Client: A lone phenylalanine stands out among the leucines, isoleucines and arginines of this helical site. The target is a DUF2730 domain-containing protein from Zoogloeaceae.

Its sequence: MDPKELQTWLSIINTVVIWAVAIYTWQANRNRVTNERISSLQGSLNARIESIGTDMDRRLDTHADRLSRVEKDLEHAPTHEDLKRLHARIDDLAGGIRGLEGEFKGANHTLQLIHGYLLQGKQ

My starting binder, a three-helix minibinder: MSLEELLEIAAEYLDAMEDLLAADEAYDEDDSDEALREVYRRLREAAVAVRRLHEAMLELLDAEGDPEGDELREVVRELIARADEMIEEVERLR

Here is the predicted structure of the unmutated complex.
Amino acid sequence: MDPKELQTWLSIINTVVIWAVAIYTWQANRNRVTNERISSLQGSLNARIESIGTDMDRRLDTHADRLSRVEKDLEHAPTHEDLKRLHARIDDLAGGIRGLEGEFKGANHTLQLIHGYLLQGKQ
Amino acid sequence: MSLEELLEIAAEYLDAMEDLLAADEAYDEDDSDEALREVYRRLREAAVAVRRLHEAMLELLDAEGDPEGDELREVVRELIARADEMIEEVERLR
Repeated sequence: MDPKELQTWLSIINTVVIWAVAIYTWQANRNRVTNERISSLQGSLNARIESIGTDMDRRLDTHADRLSRVEKDLEHAPTHEDLKRLHARIDDLAGGIRGLEGEFKGANHTLQLIHGYLLQGKQ
Repeated sequence: MSLEELLEIAAEYLDAMEDLLAADEAYDEDDSDEALREVYRRLREAAVAVRRLHEAMLELLDAEGDPEGDELREVVRELIARADEMIEEVERLR
């Protein structure tokens, strides 16, 4: 092999290595930024989750109070169709919100498990 | 699918939950059939958003393809079945 050809091939190989290192470094930086974005999103979601949980409890308390007042009114007018319909509507709504609260807590717990699993499992 | 995309879907679910709570609060102020229909619509949308979130969870775990994730996939499949039951219950509210 001609020494000049060898120098040319070594120069090409060195250039390829330099570009491979640059690409690897760029990918490593992008992965770090992506992990920071995930952590930021999780923090933002956690704050909203806590606020929503508090608001759901408040709404359920409000509906319980409304149910108590309608039940008291029905003691005085037990065949009042409008009051019976209102009671059923509030009871159904409170049941729906309570069901969603259960799913909300389950989803949040599962998100935490998936996040931990994927970060540890990517070794 | 990525974890970032899953968390963005979770943010959309939280948007639906916030909209439901706002509609429920508005129904407190205006006990009308129109306001109640809005609450039921938002309740259904939140239930659908829960199902979509669980479907995205399963898609993410399937894309990772790790056999050790089988237990977590089973949990997510159960949550999807419960979300389907909740959607059926909400569809009966009128």

How should I read your answers?

Consultant: Every structure and change in binding here is a model's prediction, not an observation. Each round is compared with the parent sequence, the best design so far.

Client: What does L79Y do in helix 3?

Consultant: It is predicted to be harmless. The ring trades leucine's contact with target Thr110 for Gly106, and binder Arg82 loses its salt bridge to target Glu103. With no net gain, Leu79 stays.

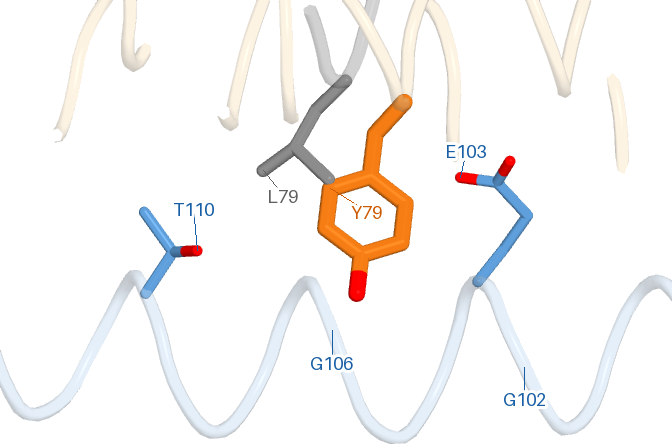
L79Y near target Gly106 and Thr110, with the old side chain gray, the new one orange and target residues blue. Only one of the repeated predictions is pictured each time, with dashes for its possible hydrogen bonds; the text follows the consensus of the predictions, so the two can differ.

Client: And L72A, in the same helix?

Consultant: That is expected to hurt. Leucine rests against the target's Leu113 and Tyr117, whereas alanine makes no lasting contact and the pose shifts. The larger side chain probably helps anchor this end.

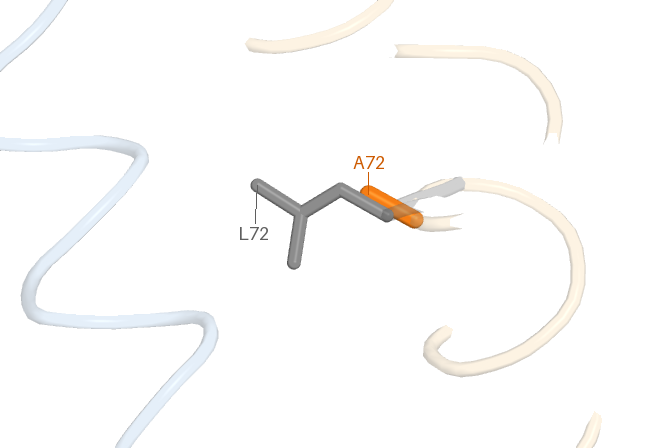
L72A, with the old binder laid onto the new pose.

Client: What about M86R, further along helix 3?

Consultant: The calculation favors it, and it joins the parent sequence. Methionine touches target Gly99 and Leu100, arginine only Gly99, while binder Leu7 gains target Gln42. A positive charge may suit the nearby target Glu103, but no salt bridge appears at this stage.

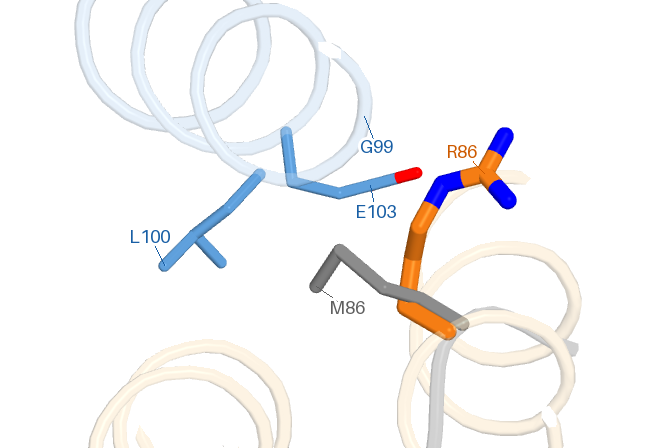
M86R beside target Gly99, Leu100 and Glu103.

Client: How does E4K fare in helix 1?

Consultant: It is level by the score and is not kept. Glutamate forms a salt bridge with target Arg37, and lysine finds no steady partner, so that pairing seems dispensable.

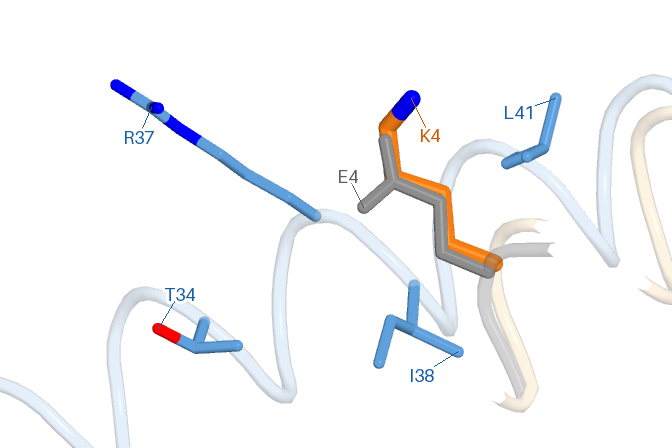
E4K near target Arg37, Ile38 and Leu41.

Client: What happens with D33I in helix 2?

Consultant: It is predicted to be very harmful. Aspartate only grazes target Arg89 in the parent sequence, though they form a salt bridge in the starting design. Isoleucine packs against that arginine but cannot offset its charge, which may explain part of the loss.

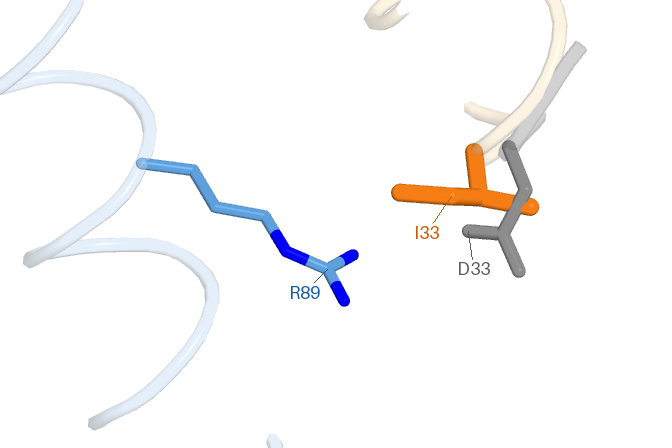
D33I beside target Arg89.

Client: And L14W, in helix 1?

Consultant: It is inferior by the score. Tryptophan keeps leucine's contacts with target Leu45, Arg48, Ile49 and Ile52 and adds Phe104, but binder Met17 loses Phe104. The bulky ring may displace its neighbor from an already filled patch.

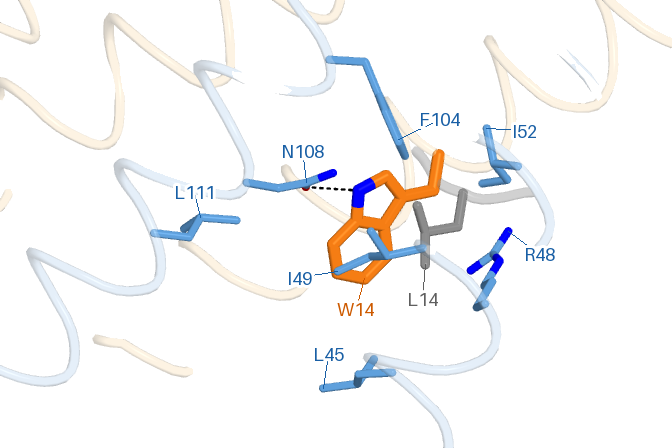
L14W among target Leu45, Arg48, Ile49, Ile52 and Phe104.

Client: What about E25D, later in that helix?

Consultant: The calculation disfavors it. The shorter acid switches its salt bridge from target Arg58 to Arg59. It may compete there with binder Asp24 and Asp28, though the contacts leave the cause uncertain.

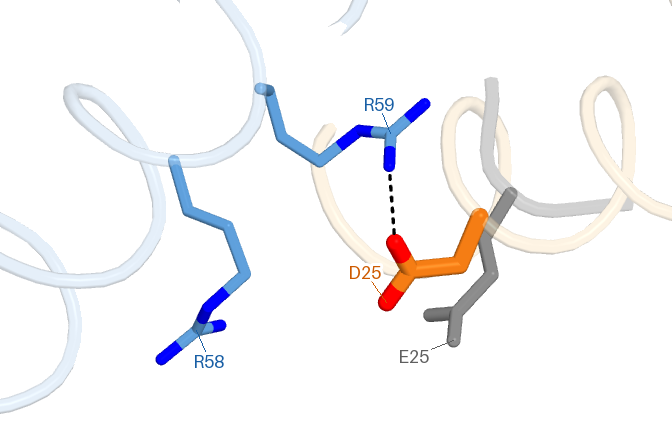
E25D with target Arg58 and Arg59.

Client: What does D66L do, in the loop after helix 2?

Consultant: It is expected neither to help nor to hurt. Aspartate's hydrogen bond to target Tyr117 disappears and leucine makes no steady contact, suggesting that the bond contributes little. Asp66 stays.

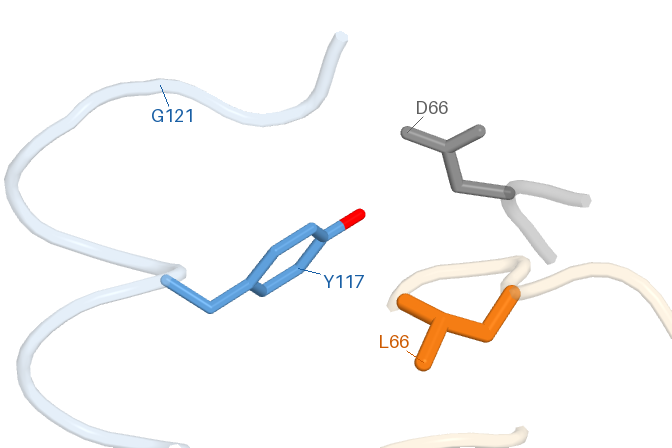
D66L near target Tyr117 and Gly121.

Client: Suppose E25D is combined with R86N?

Consultant: The pair is predicted to be harmless, but is not kept. Binder Asp25 again moves to target Arg59, Asn86 only brushes target Gly99, Leu100 and Glu103, and binder Asp28 loses its bridge to target Arg66. Since E25D alone is disfavored, asparagine may compensate, but it is not assessed separately.

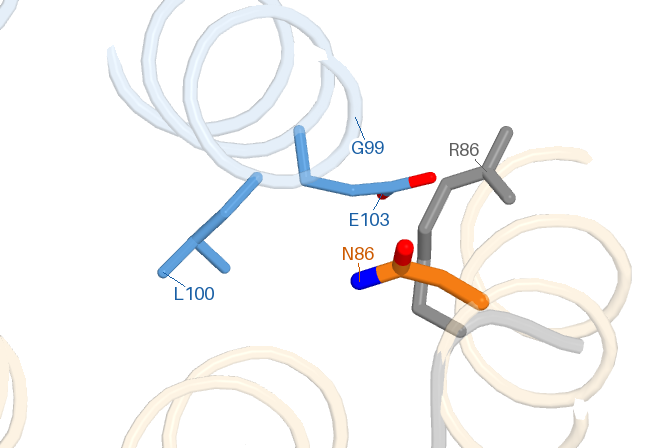
R86N near target Gly99, Leu100 and Glu103.

Client: How about L60Y in helix 2?

Consultant: That mutation is expected to hurt. Leucine sits against target Leu118, while tyrosine instead touches target Ile23 and hydrogen-bonds to Gln27, outside the main site. These new partners apparently do not repay the lost hydrophobic pairing.

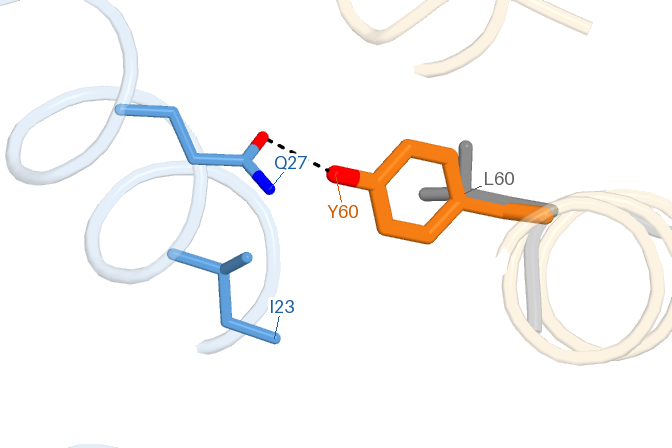
L60Y with target Ile23 and Gln27, the old binder laid onto the new pose.

Client: And V90I in helix 3?

Consultant: It is superior by the score and enters the parent sequence. Neither side chain touches the target steadily here, so contacts do not explain the gain. Isoleucine might pack better within the binder or favor its helix more.

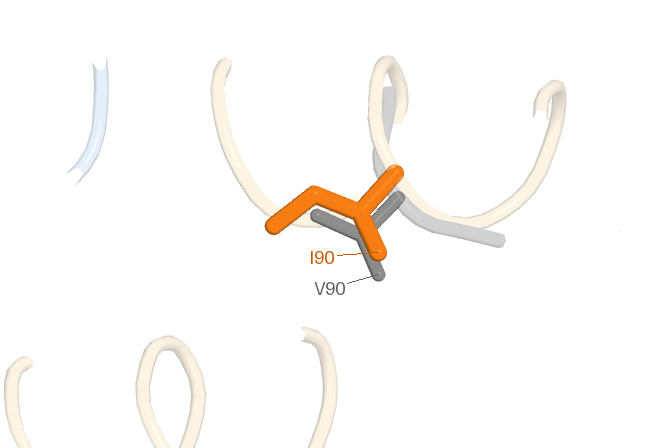
V90I, with no target residue close enough to show.

Client: What about Y13Q in helix 1 together with L43M in helix 2?

Consultant: Together they are predicted to be helpful, and both carry forward. Binder Gln13 keeps the hydrogen bond to target Asn108 but gives up Phe104, which binder Leu14 now reaches. Binder Met43 retains target Gly96 while losing Ile97 and Leu100, and binder Asp24 picks up Ile97. This looks like repacking, and neither mutation can take the credit alone.

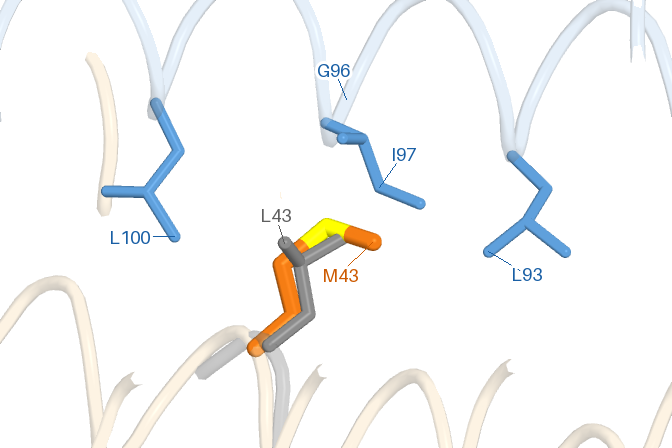
L43M among target Leu93, Gly96, Ile97 and Leu100.

Client: What does D24A do in helix 1?

Consultant: The calculation strongly disfavors it, and the binder no longer has a reliable placement. Aspartate forms a salt bridge and a backbone hydrogen bond with target Arg59, hydrogen-bonds to His63 and touches Ile97. Alanine lacks the carboxylate, so this polar network probably holds the helices in register.

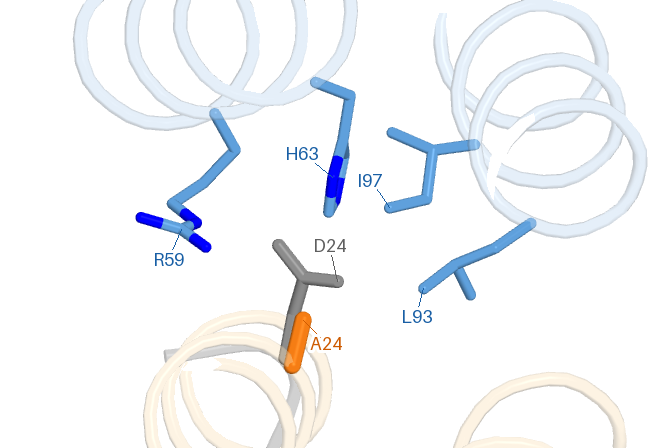
D24A laid onto the earlier pose, near target Arg59, His63 and Ile97.

Client: And E68K in helix 3?

Consultant: The score is essentially unchanged, so Glu68 stays. Both side chains merely skim target Tyr117, and charge seems to matter little at this edge.

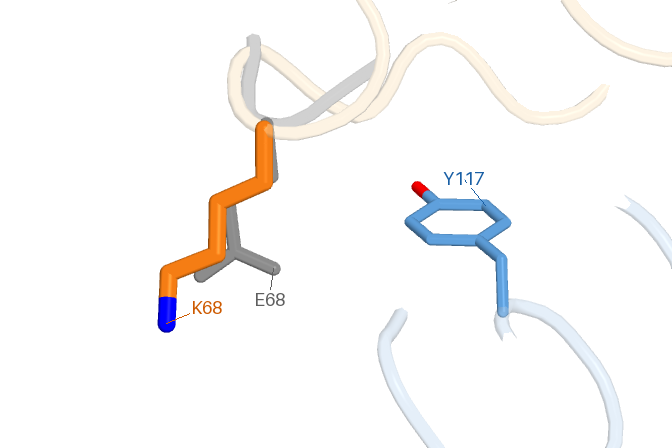
E68K beside target Tyr117.

Client: How does M17Y fare in helix 1?

Consultant: It is expected to help and joins the parent sequence. Tyrosine keeps methionine's contacts with target Ile52, Leu100 and Phe104, adds Met56, and hydrogen-bonds to the backbone of Leu100. Its ring plausibly fills the hydrophobic space between the target's helices while its hydroxyl fixes the position.

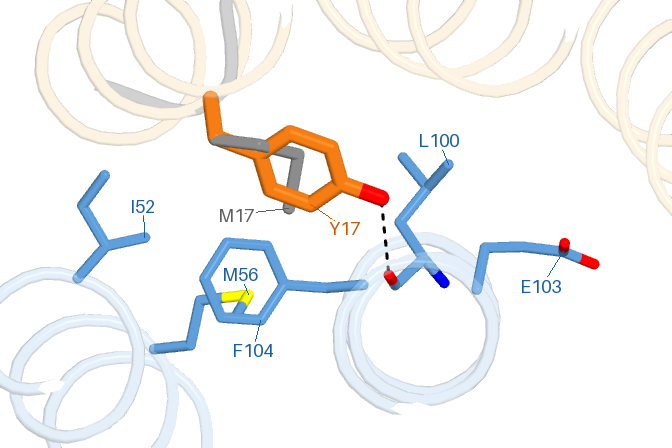
M17Y among target Ile52, Met56, Leu100 and Phe104.

Client: What about V76K in helix 3?

Consultant: It is predicted to be harmful. Valine lightly touches target Thr110, and lysine has no steady partner. Binder Leu7 also loses target Leu111, and binder Leu61 loses target Tyr117, so the charge may unsettle the packing.

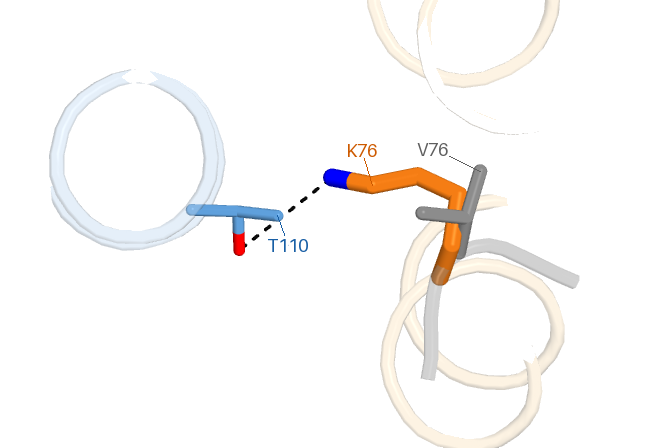
V76K near target Thr110.

Client: And Y17L, in helix 1?

Consultant: It is inferior by the score. Leucine retains target Ile52 and Phe104 but loses Met56, Leu100 and the hydrogen bond. Binder Arg86 and Ile90, by now both touching target Leu100, lose it too. Hydrophobicity alone seems unable to replace tyrosine's reach and hydroxyl.

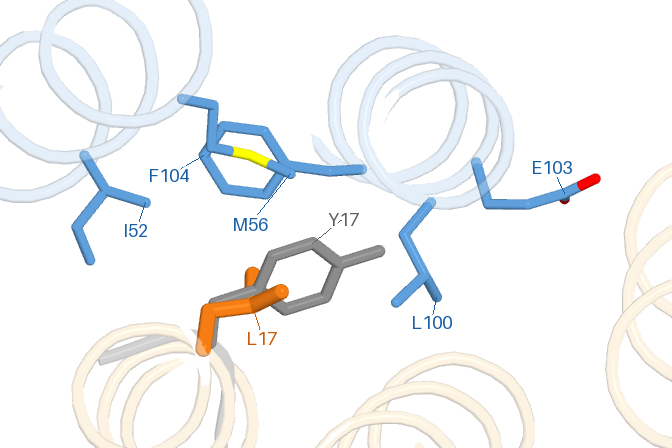
Y17L among target Ile52, Met56, Leu100 and Phe104.

Client: Which design is best overall?

Consultant: The one carrying Y13Q, M17Y, L43M, M86R and V90I. It is far superior to the start by the score, with a confidently predicted interface in which binder Arg86 does form a salt bridge with target Glu103.

Its sequence: MSLEELLEIAAEQLDAYEDLLAADEAYDEDDSDEALREVYRRMREAAVAVRRLHEAMLELLDAEGDPEGDELREVVRELIARADERIEEIERLR

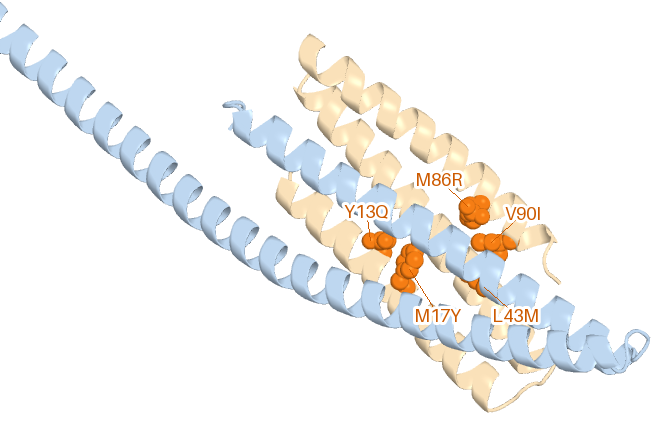
The final complex, target pale blue and binder pale orange, with changed side chains as orange spheres.

Client: So what does this target want from a binder?

Consultant: The predictions favor a long hydrophobic face supported by well-placed acids. At its center, they prefer tyrosine at binder position 17, reaching target Met56, Leu100 and Phe104, and leucine over tryptophan at 14. Toward one end, they favor binder Leu60 against target Leu118 and binder Leu72 against target Leu113 and Tyr117.

Among the binder's acids, Asp24 appears crucial opposite target Arg59 and His63, and Asp33 is strongly preferred to isoleucine near target Arg89. The calculation also favors arginine over methionine at binder position 86 and isoleucine over valine at 90, with Gln13 and Met43 supported only as a pair.

Binder positions 4, 66, 68 and 79 tolerate the mutations tried. The changes predicted to cost binding are removing the acids at 24 or 33, shortening Glu25 on its own, shrinking 17 or 72, putting large rings at 14 or 60, and placing lysine at 76.